# Reworking an antibody Fv against a nucleotidyltransferase domain

The starting design is an antibody Fv whose VH and VL domains both rest on its target, a polymerase beta nucleotidyltransferase domain-containing protein. Every structure here is a computed model, and every binding outcome is a prediction from such models, not a measurement.

Target sequence: MSLPDKNRFGLTARDMQTLREIFDQYPEVKTVVVFGSRAKGTFAAGSDIDLAIMDRLKSEDVIRRIKSALDDSTLPYFVDLVGYHFLQDAAFKEHIDRVGVDLFCRGN

Starting design: VH: QVQLVQSGAEVKKPGASVKVSCKAFGYTFTVYLIHWVRQAPGQGLEWVGWISRFTGKTNYAQKFQGRVTMTRDTSISTAYMELSRLRSDDTAVYYCAREDLLNLSDFIWGQGTMVTVSS VL: DIQMTQSPSSVSASVGDRVTIACRASESVGIFLNWYQQRPGKAPQLLIYAISNLQSGVPSRFSGSGSGTDFTLTINSLQPEDFATYYCQQGGLLLLTFGGGTKLEIK

A model of the two together, with the target as the first chain:
């Protein structure tokens, strides 16, 4: 695997396809951002993928189902998936607001 | 292939505002940012900020915070940068550039827009 | 904020020469280090991305190297079309910072 095969988050086209296919199964999910080390560009080769669903969801059940699908997938990384509007820590929400980078957007 | 075409040159007086447009041509379906970068005559490149195509989220360089506004109209694939309270040292060529967040080799520049601020 | 220091600010060289341009970051930038070429009166163009990867259509006489905070652009066997200004750029945290540029002039 060479560096030209990876995007700015250190993910291959195959990794991105896996993420897209999983998120596409949940129409209520329209915007997912990456935060943490992969958003900052400070990640190591095996770093976790820190993701936040930015949509207002009815419950955390959708998040749990997506996390399970990601865990069962061929992705070679642990995905830390959170729902932005379920977070109670204002500092954490502000961190996501400041460093969050669009990873998946269900477009027009 | 994608091309970025910018609006024409502007001459403004100090205290005025200028709005530069950047229209994308070609197929664009990926997650991307539109950056604005300026270059004063004989000087280097200076980043102004970016706008996200899909969310409209913006991030401005500290130097321009409070004077710059970036917007976009996705229906016509056009991004805008407006700079207010112009000063003579805002005289520069203003470039837009598209960064494909999913493809590191995809970073495309517009032709530039000369903005001249003089009394 | 990450500071980018580029040296030399200008270099005078002849066709066929080998030229090395240095770029130093105030802190590690990971893989987010690009090089741009700008010809007089033209927009910059991406030359090298992610430290060492040549953009499509860039001749193999260009190469990029480095890691951490220290990066180098090398041009082997200069050609007339290579006389331009070169910029390094870091893009960590999606905050773009450009080096001051290196003007490569014909001797």
């Amino acid at each position: 695997m060479s560096l030209p095969d990876k995007n700015r988050f250190g993910l291959t086209a195959r990794d991105m396809q896996t993420l897209r296919e999983i998120f596409d199964q949940y129409p209520e999910v329209k915007t997912v951002v990456v935060f943490g080390s992969r958003a900052k560009g400070t990640f190591a080769a095996g770093s976790d993928i820190d993701l936040a669903i930015m949509d207002r969801l009815k419950s955390e059940d959708v998040i749990r189902r997506i996390k399970s699908a990601l865990d069962d997938s061929t992705l070679p990384y642990f995905v830390d998936l959170v729902g932005y509007h379920f977070l109670q820590d204002a500092a954490f929400k502000e961190h996501i607001d400041r460093v969050g980078v669009d990873l998946f957007c269900r477009g027009n | 292939q994608v091309q970025l075409v910018q609006s024409g040159a502007e001459v403004k007086k100090p205290g005025a505002s200028v709005k530069v447009s950047c229209k994308a041509f070609g197929y664009t379906f990926t997650v991307y940012l539109i950056h604005w970068v300026r270059q004063a005559p004989g000087q280097g490149l200076e980043w102004v900020g970016w706008i996200s195509r899909f969310t409209g989220k913006t991030n401005y360089a500290q130097k321009f915070q409070g004077r710059v506004t970036m917007t976009r109209d996705t229906s016509i694939s056009t991004a805008y940068m407006e700079l207010s309270r112009l000063r003579s040292d805002d005289t520069a060529v203003y470039y837009c550039a598209r960064e494909d967040l999913l493809n590191l080799s995809d970073f495309i520049w517009g032709q530039g827009t000369m903005v001249t601020v003089s009394s | 904020d990450i500071q980018m220091t580029q040296s030399p600010s200008s270099v005078s060289a002849s066709v066929g020469d080998r030229v090395t341009i240095a770029c130093r970051a105030s802190e590690s930038v990971g893989i987010f280090l690009n090089w741009y070429q700008q010809r007089p009166g033209k927009a910059p163009q991406l030359l090298i991305y992610a430290i060492s990867n040549l953009q499509s259509g860039v001749p193999s006489r260009f190469s990029g190297s480095g890691s951490g905070t220290d990066f180098t652009l090398t041009i082997n066997s200069l050609q007339p079309e290579d006389f331009a200004t070169y910029y390094c750029q870091q893009g960590g945290l999606l905050l773009l910072t450009f080096g001051g540029g290196t003007k490569l002039e014909i001797k």

Numbering is sequential along each chain. VH CDR-H3 and VL CDR-L1 and CDR-L3 gather around target R8. VL also meets target K40, G41 and F43, while VH CDR-H2 hydrogen-bonds to target D102 and the nearby backbone. Each design is made from, and compared with, the best so far, called the parent.

## Design 1

Q: VH T55 grazes target T31, D102 and C105, and VH L104 lies against target N7 and R8. What does VH T55N/L104H do?

A: It ranks far lower, and the model cannot place the Fv reliably. Polar histidine may be a poor substitute for leucine's packing, but either change could be responsible.

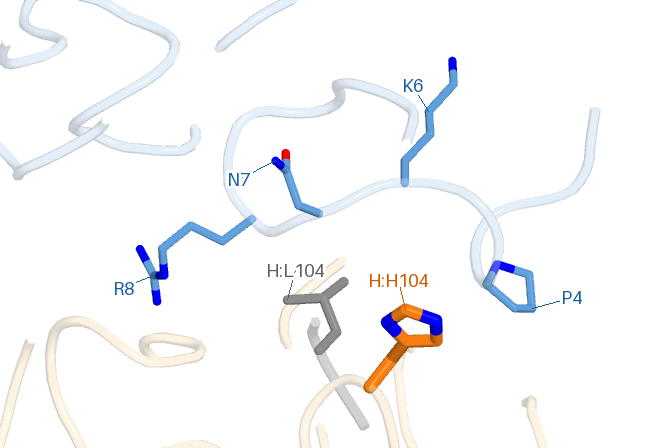
VH L104H is overlaid on the parent's pose near target N7 and R8, with the old side chain gray, the new one orange and target residues blue. The close-ups each come from a single predicted structure, whose polar contacts are dashed; the text counts only contacts that most of the models share.

## Design 2

Q: VH L104 touches target N7 and R8, while VL L93 rests on target K40 and shares a backbone hydrogen bond with it. How does VH L104D with VL L93D fare?

A: Computed binding goes down sharply. No dependable pose emerges, though burying short, charged side chains where leucines sat is plausibly costly.

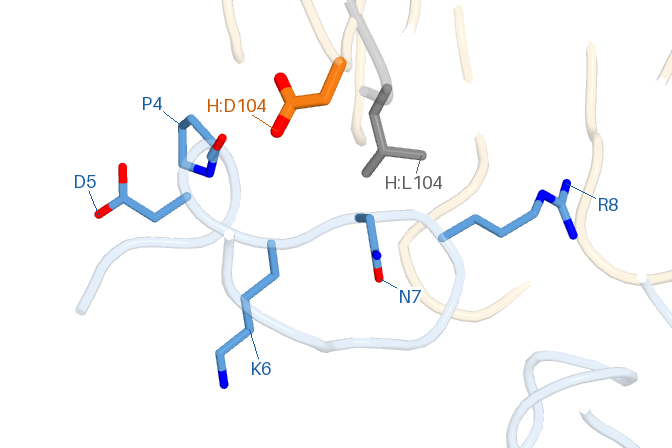
VH L104D is overlaid on the parent's pose beside target K6, N7 and R8.

## Design 3

Q: The backbone of VL G91 hydrogen-bonds to target R8. What follows from VL G91S?

A: A predicted gain, making this the parent. The R8 bond persists. Elsewhere, VH F54 and T55 gain backbone hydrogen bonds to target D102, while some contacts with target R8, K40 and G100 disappear. Serine is less flexible than glycine, so it may steady the loop and adjust how the Fv sits.

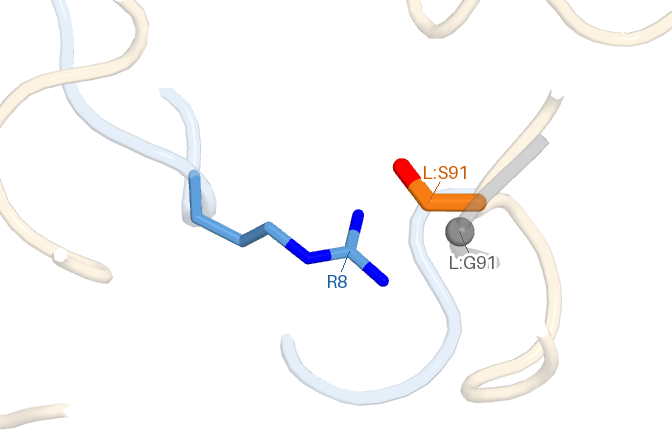
VL G91S is shown with target R8.

## Design 4

Q: VH E99 forms a salt bridge with target R8, and VL G30 has no lasting contact. What happens with VH E99Q and VL G30N?

A: Predicted affinity increases, and both changes are carried forward. VH Q99 only brushes R8, but VL N30 hydrogen-bonds to the backbone of target G41 and F43. An amide suits exposed backbone, which may explain the gain, although neither change is tested alone.

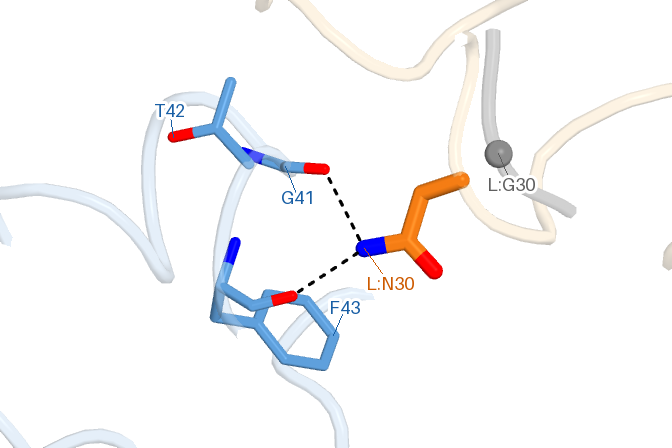
VL G30N is shown beside target G41, T42 and F43.

## Design 5

Q: VH V31 leans on target D102, and VL N30 bonds to the backbone of target G41 and F43. Where does VH V31H with VL N30L rank?

A: Far lower. VL L30 lies against target G41 to F43 without those hydrogen bonds, and VH H31 merely skims target D102 to F104. CDR-H2 also loses bonds to target D102 and R98. The added nonpolar contact apparently cannot repay these losses.

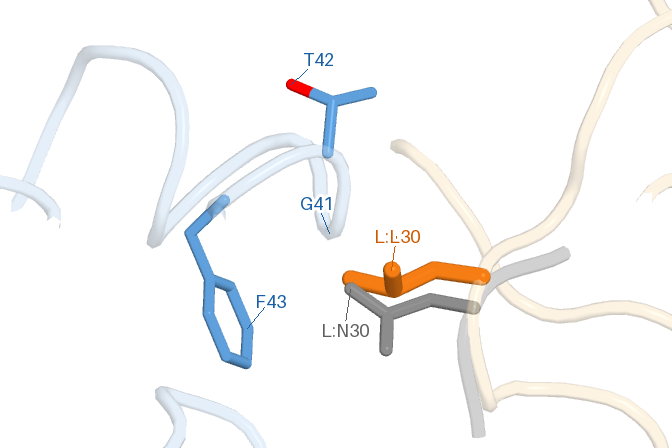
VL N30L is shown with target G41, T42 and F43.

## Design 6

Q: VH T55 both packs against and hydrogen-bonds to target D102, while VH Q99 hardly reaches target R8. What comes of VH T55S/Q99E?

A: The pair is predicted to diminish binding. The salt bridge returns and VH S55 keeps the hydrogen bonds, but its packing goes, as does the VH F54 backbone bond to D102. Threonine's methyl group may matter, and restoring a salt bridge guarantees no net benefit.

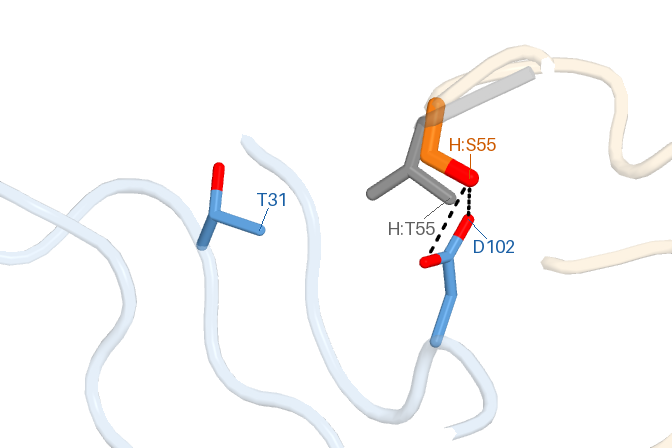
VH T55S is shown near target T31 and D102.

## Design 7

Q: VH T55 holds target D102, and VL L94 sits against target K40 and V99. What about VH T55S with VL L94G?

A: This is a predicted loss. Serine again bonds without packing, and VL G94 scarcely meets target R8 and K40. Both changes remove nonpolar surface, so either could contribute.

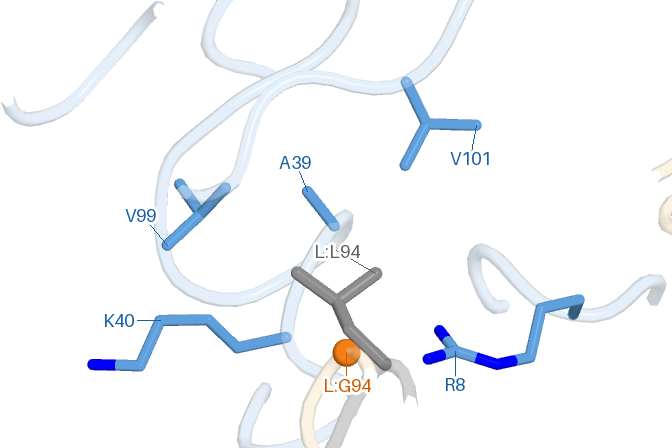
VL L94G is shown among target R8, K40, V99 and V101.

## Design 8

Q: VH L104 contacts target N7 and R8, and VL L94 contacts target K40 and V99. What is the effect of VH L104F with VL L94Y?

A: Predicted affinity decreases greatly, and the binding pose becomes uncertain. Rigid aromatic rings may not fit one or both leucine sites.

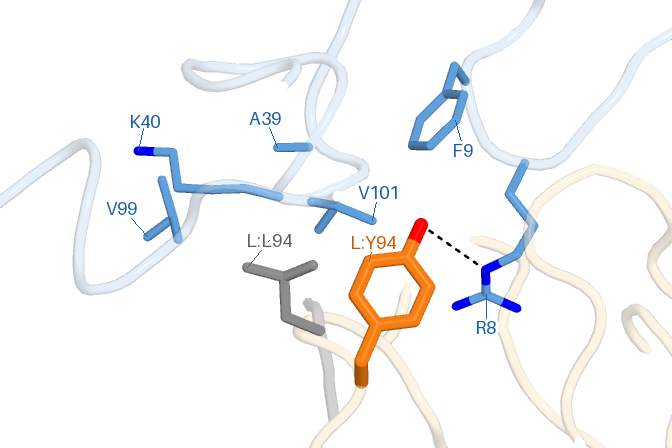
VL L94Y is shown with target R8, F9, K40 and V99.

## Design 9

Q: VH N103 lightly touches target N7. Does VH N103S matter?

A: Computed binding goes down. Serine touches N7 just as lightly, but VH L101 loses its backbone hydrogen bond with target R8. Asparagine probably helps shape CDR-H3 for that bond.

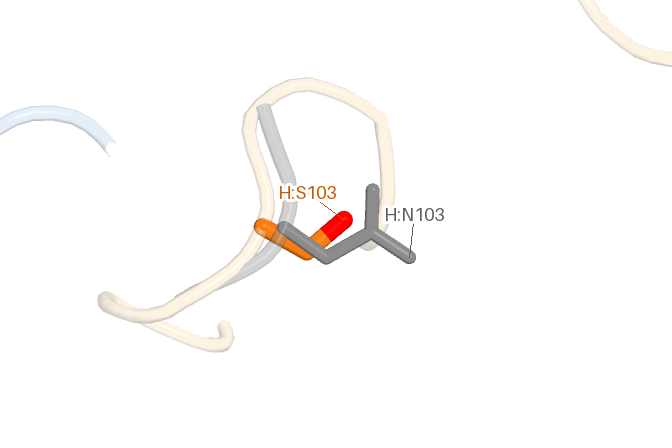
VH N103S is shown with no target residue close enough to draw.

## Design 10

Q: VH F54 rests on target C105 and bonds through its backbone to target D102, while VL L93 now only grazes target R8. How does VH F54R with VL L93Y compare?

A: It ranks far below the parent. VL Y93 gains a backbone bond with target K40 and packs against K40 and T42. VH R54 still meets C105, but VH positions 52, 54 and 55 lose bonds to D102, and VH K57 loses its bond to target R98. Disruption of CDR-H2 may outweigh the new VL contacts.

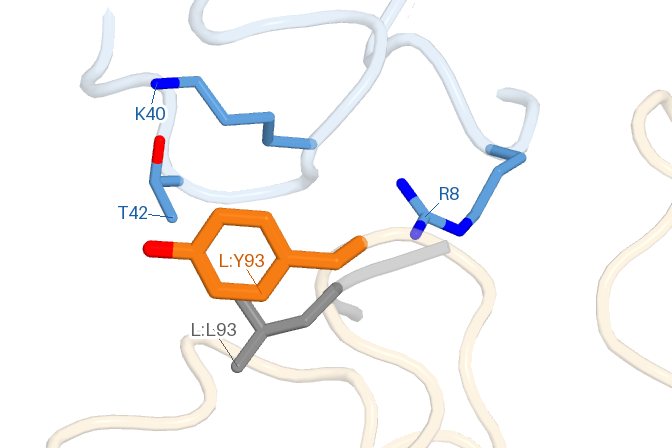
VL L93Y is shown beside target R8, K40 and T42.

## Design 11

Q: VH L101 packs against target R8 and F9 and pairs with the R8 backbone, while VL L93 skims R8. What do VH L101T and VL L93W bring?

A: A large predicted loss, with no trustworthy pose. Threonine may cover too little of the target, or tryptophan may crowd it.

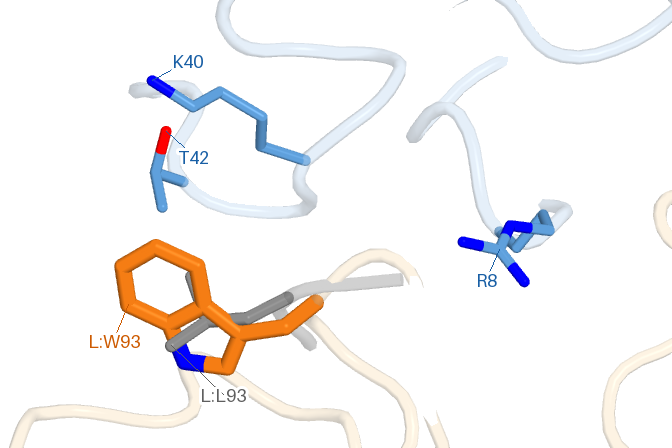
VL L93W is shown near target R8, K40 and T42.

## Design 12

Q: VH S52 hydrogen-bonds to target D102, and VL G92 brushes target R8. What results from VH S52G with VL G92E?

A: Computed binding goes down steeply. VH G52 makes no stable contact, VL E92 lies on target T42, and packing against target K40 passes from VL L94 to L93. Losing serine's hydroxyl is a plausible cause, though glutamate may contribute.

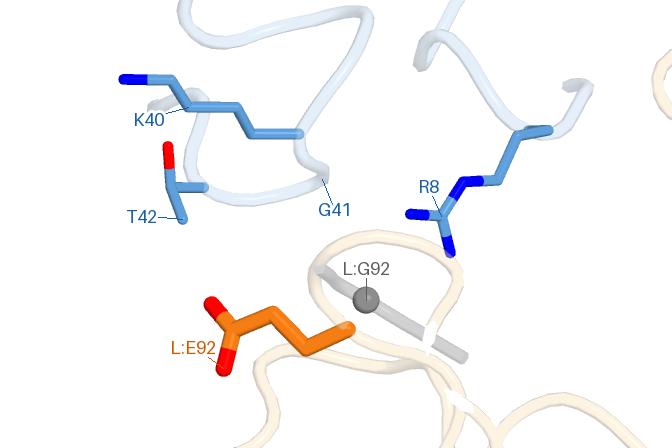
VL G92E is shown with target R8, K40, G41 and T42.

## Design 13

Q: VH K57 bonds to the backbone of target D97 and R98 and rests on target G100, while VL I31 has no persistent contact. How does VH K57N with VL I31V do?

A: It ranks about level, so the parent stays. VH N57 bonds to the G100 backbone, VL V31 meets target L3, and the VH R53 backbone bonds to target D102. These contacts may offset the ones lysine made.

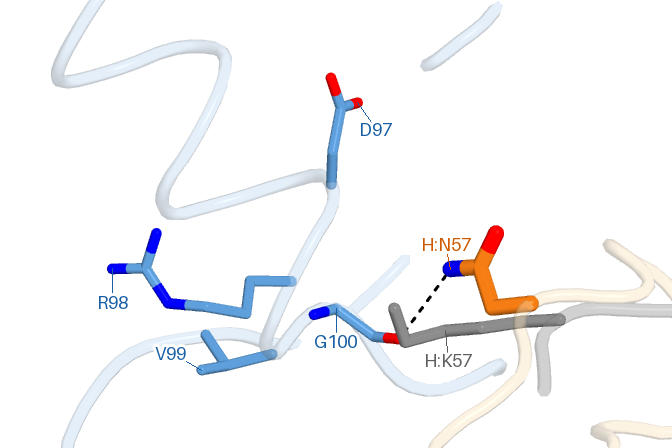
VH K57N is shown beside target D97 to G100.

## Design 14

Q: VL G92 and L93 each make only glancing contact with target R8. What does VL G92I/L93E do?

A: The pair is predicted to boost binding, and this design becomes the parent. VL I92 packs against target G41, while VL E93 lies along target K40 and bonds to it backbone to backbone. VL L94 shifts from target K40 and V99 toward R8. A closer fit is the likely reason. Glutamate may also suit the nearby lysine's charge, although no salt bridge appears.

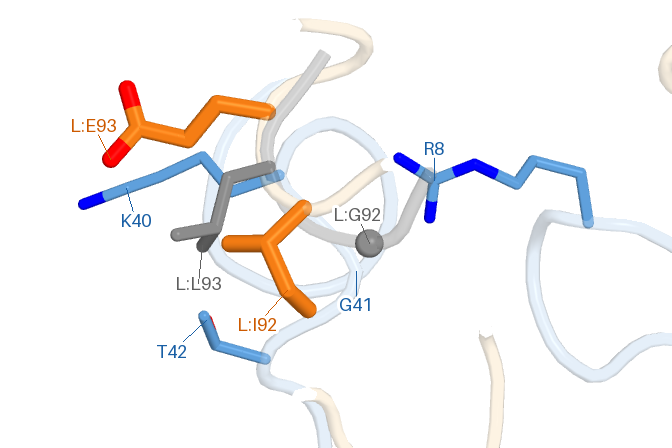
VL G92I/L93E is shown with target R8, K40, G41 and T42.

## Design 15

Q: VH K57 now hydrogen-bonds to the backbone of target D97, R98 and G100. What happens with VH K57D?

A: Predicted affinity decreases drastically, and no reliable pose is found. Backbone carbonyls probably call for a hydrogen-bond donor here. Lysine and asparagine supply one, whereas negatively charged aspartate does not.

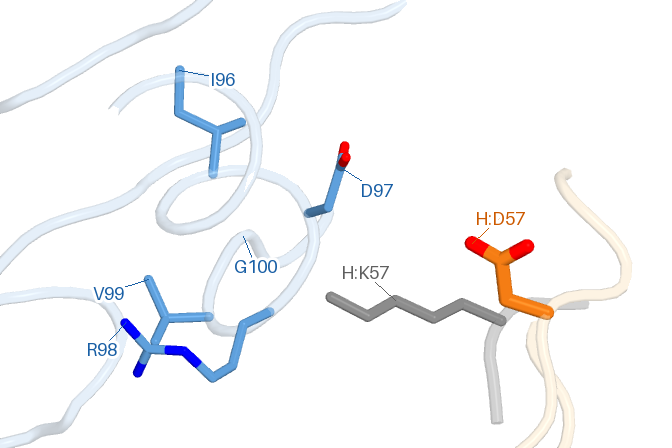
VH K57D is shown near target I96 to G100.

## The resulting Fv

Design 14 is the best overall and ranks far higher than the start, with a confidently modelled interface. It carries VH E99Q and VL G30N/G91S/G92I/L93E.

Final design: VH: QVQLVQSGAEVKKPGASVKVSCKAFGYTFTVYLIHWVRQAPGQGLEWVGWISRFTGKTNYAQKFQGRVTMTRDTSISTAYMELSRLRSDDTAVYYCARQDLLNLSDFIWGQGTMVTVSS VL: DIQMTQSPSSVSASVGDRVTIACRASESVNIFLNWYQQRPGKAPQLLIYAISNLQSGVPSRFSGSGSGTDFTLTINSLQPEDFATYYCQQSIELLLTFGGGTKLEIK

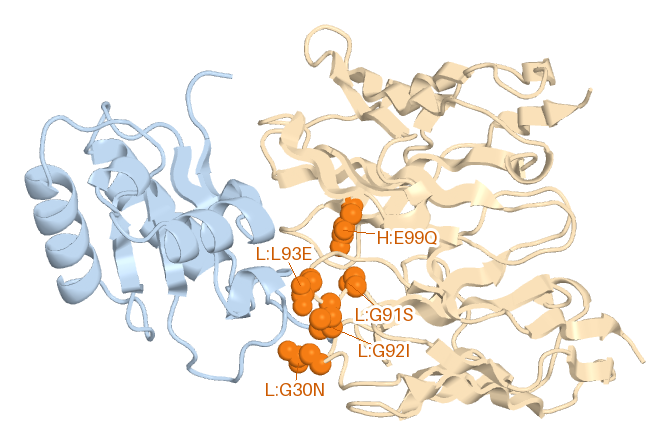
The final complex is shown with the target pale blue, the binder pale orange and side chains that differ from the start as orange spheres.

## What this target wants

Around target R8, the predictions favor nonpolar packing from VH L101 and L104 and VL F32 and L94, with backbone hydrogen bonds from VH L101 and VL S91. A salt bridge there appears dispensable. VL S91 and VH N103 each outrank a singly tested alternative, perhaps by shaping their loops.

Along target K40 to F43, they favor an amide at VL 30 and the pairing of VL I92 with E93. Along target D97 to C105, they favor hydroxyls at VH S52 and T55, packing from VH V31 and F54, and a hydrogen-bond donor at VH 57.

The predictions argue most directly against aspartate at VH 57. They also discourage replacing the packing leucines with charged, aromatic or much smaller residues, and removing the polar groups at VH 52 or VL 30, though that evidence comes from paired changes.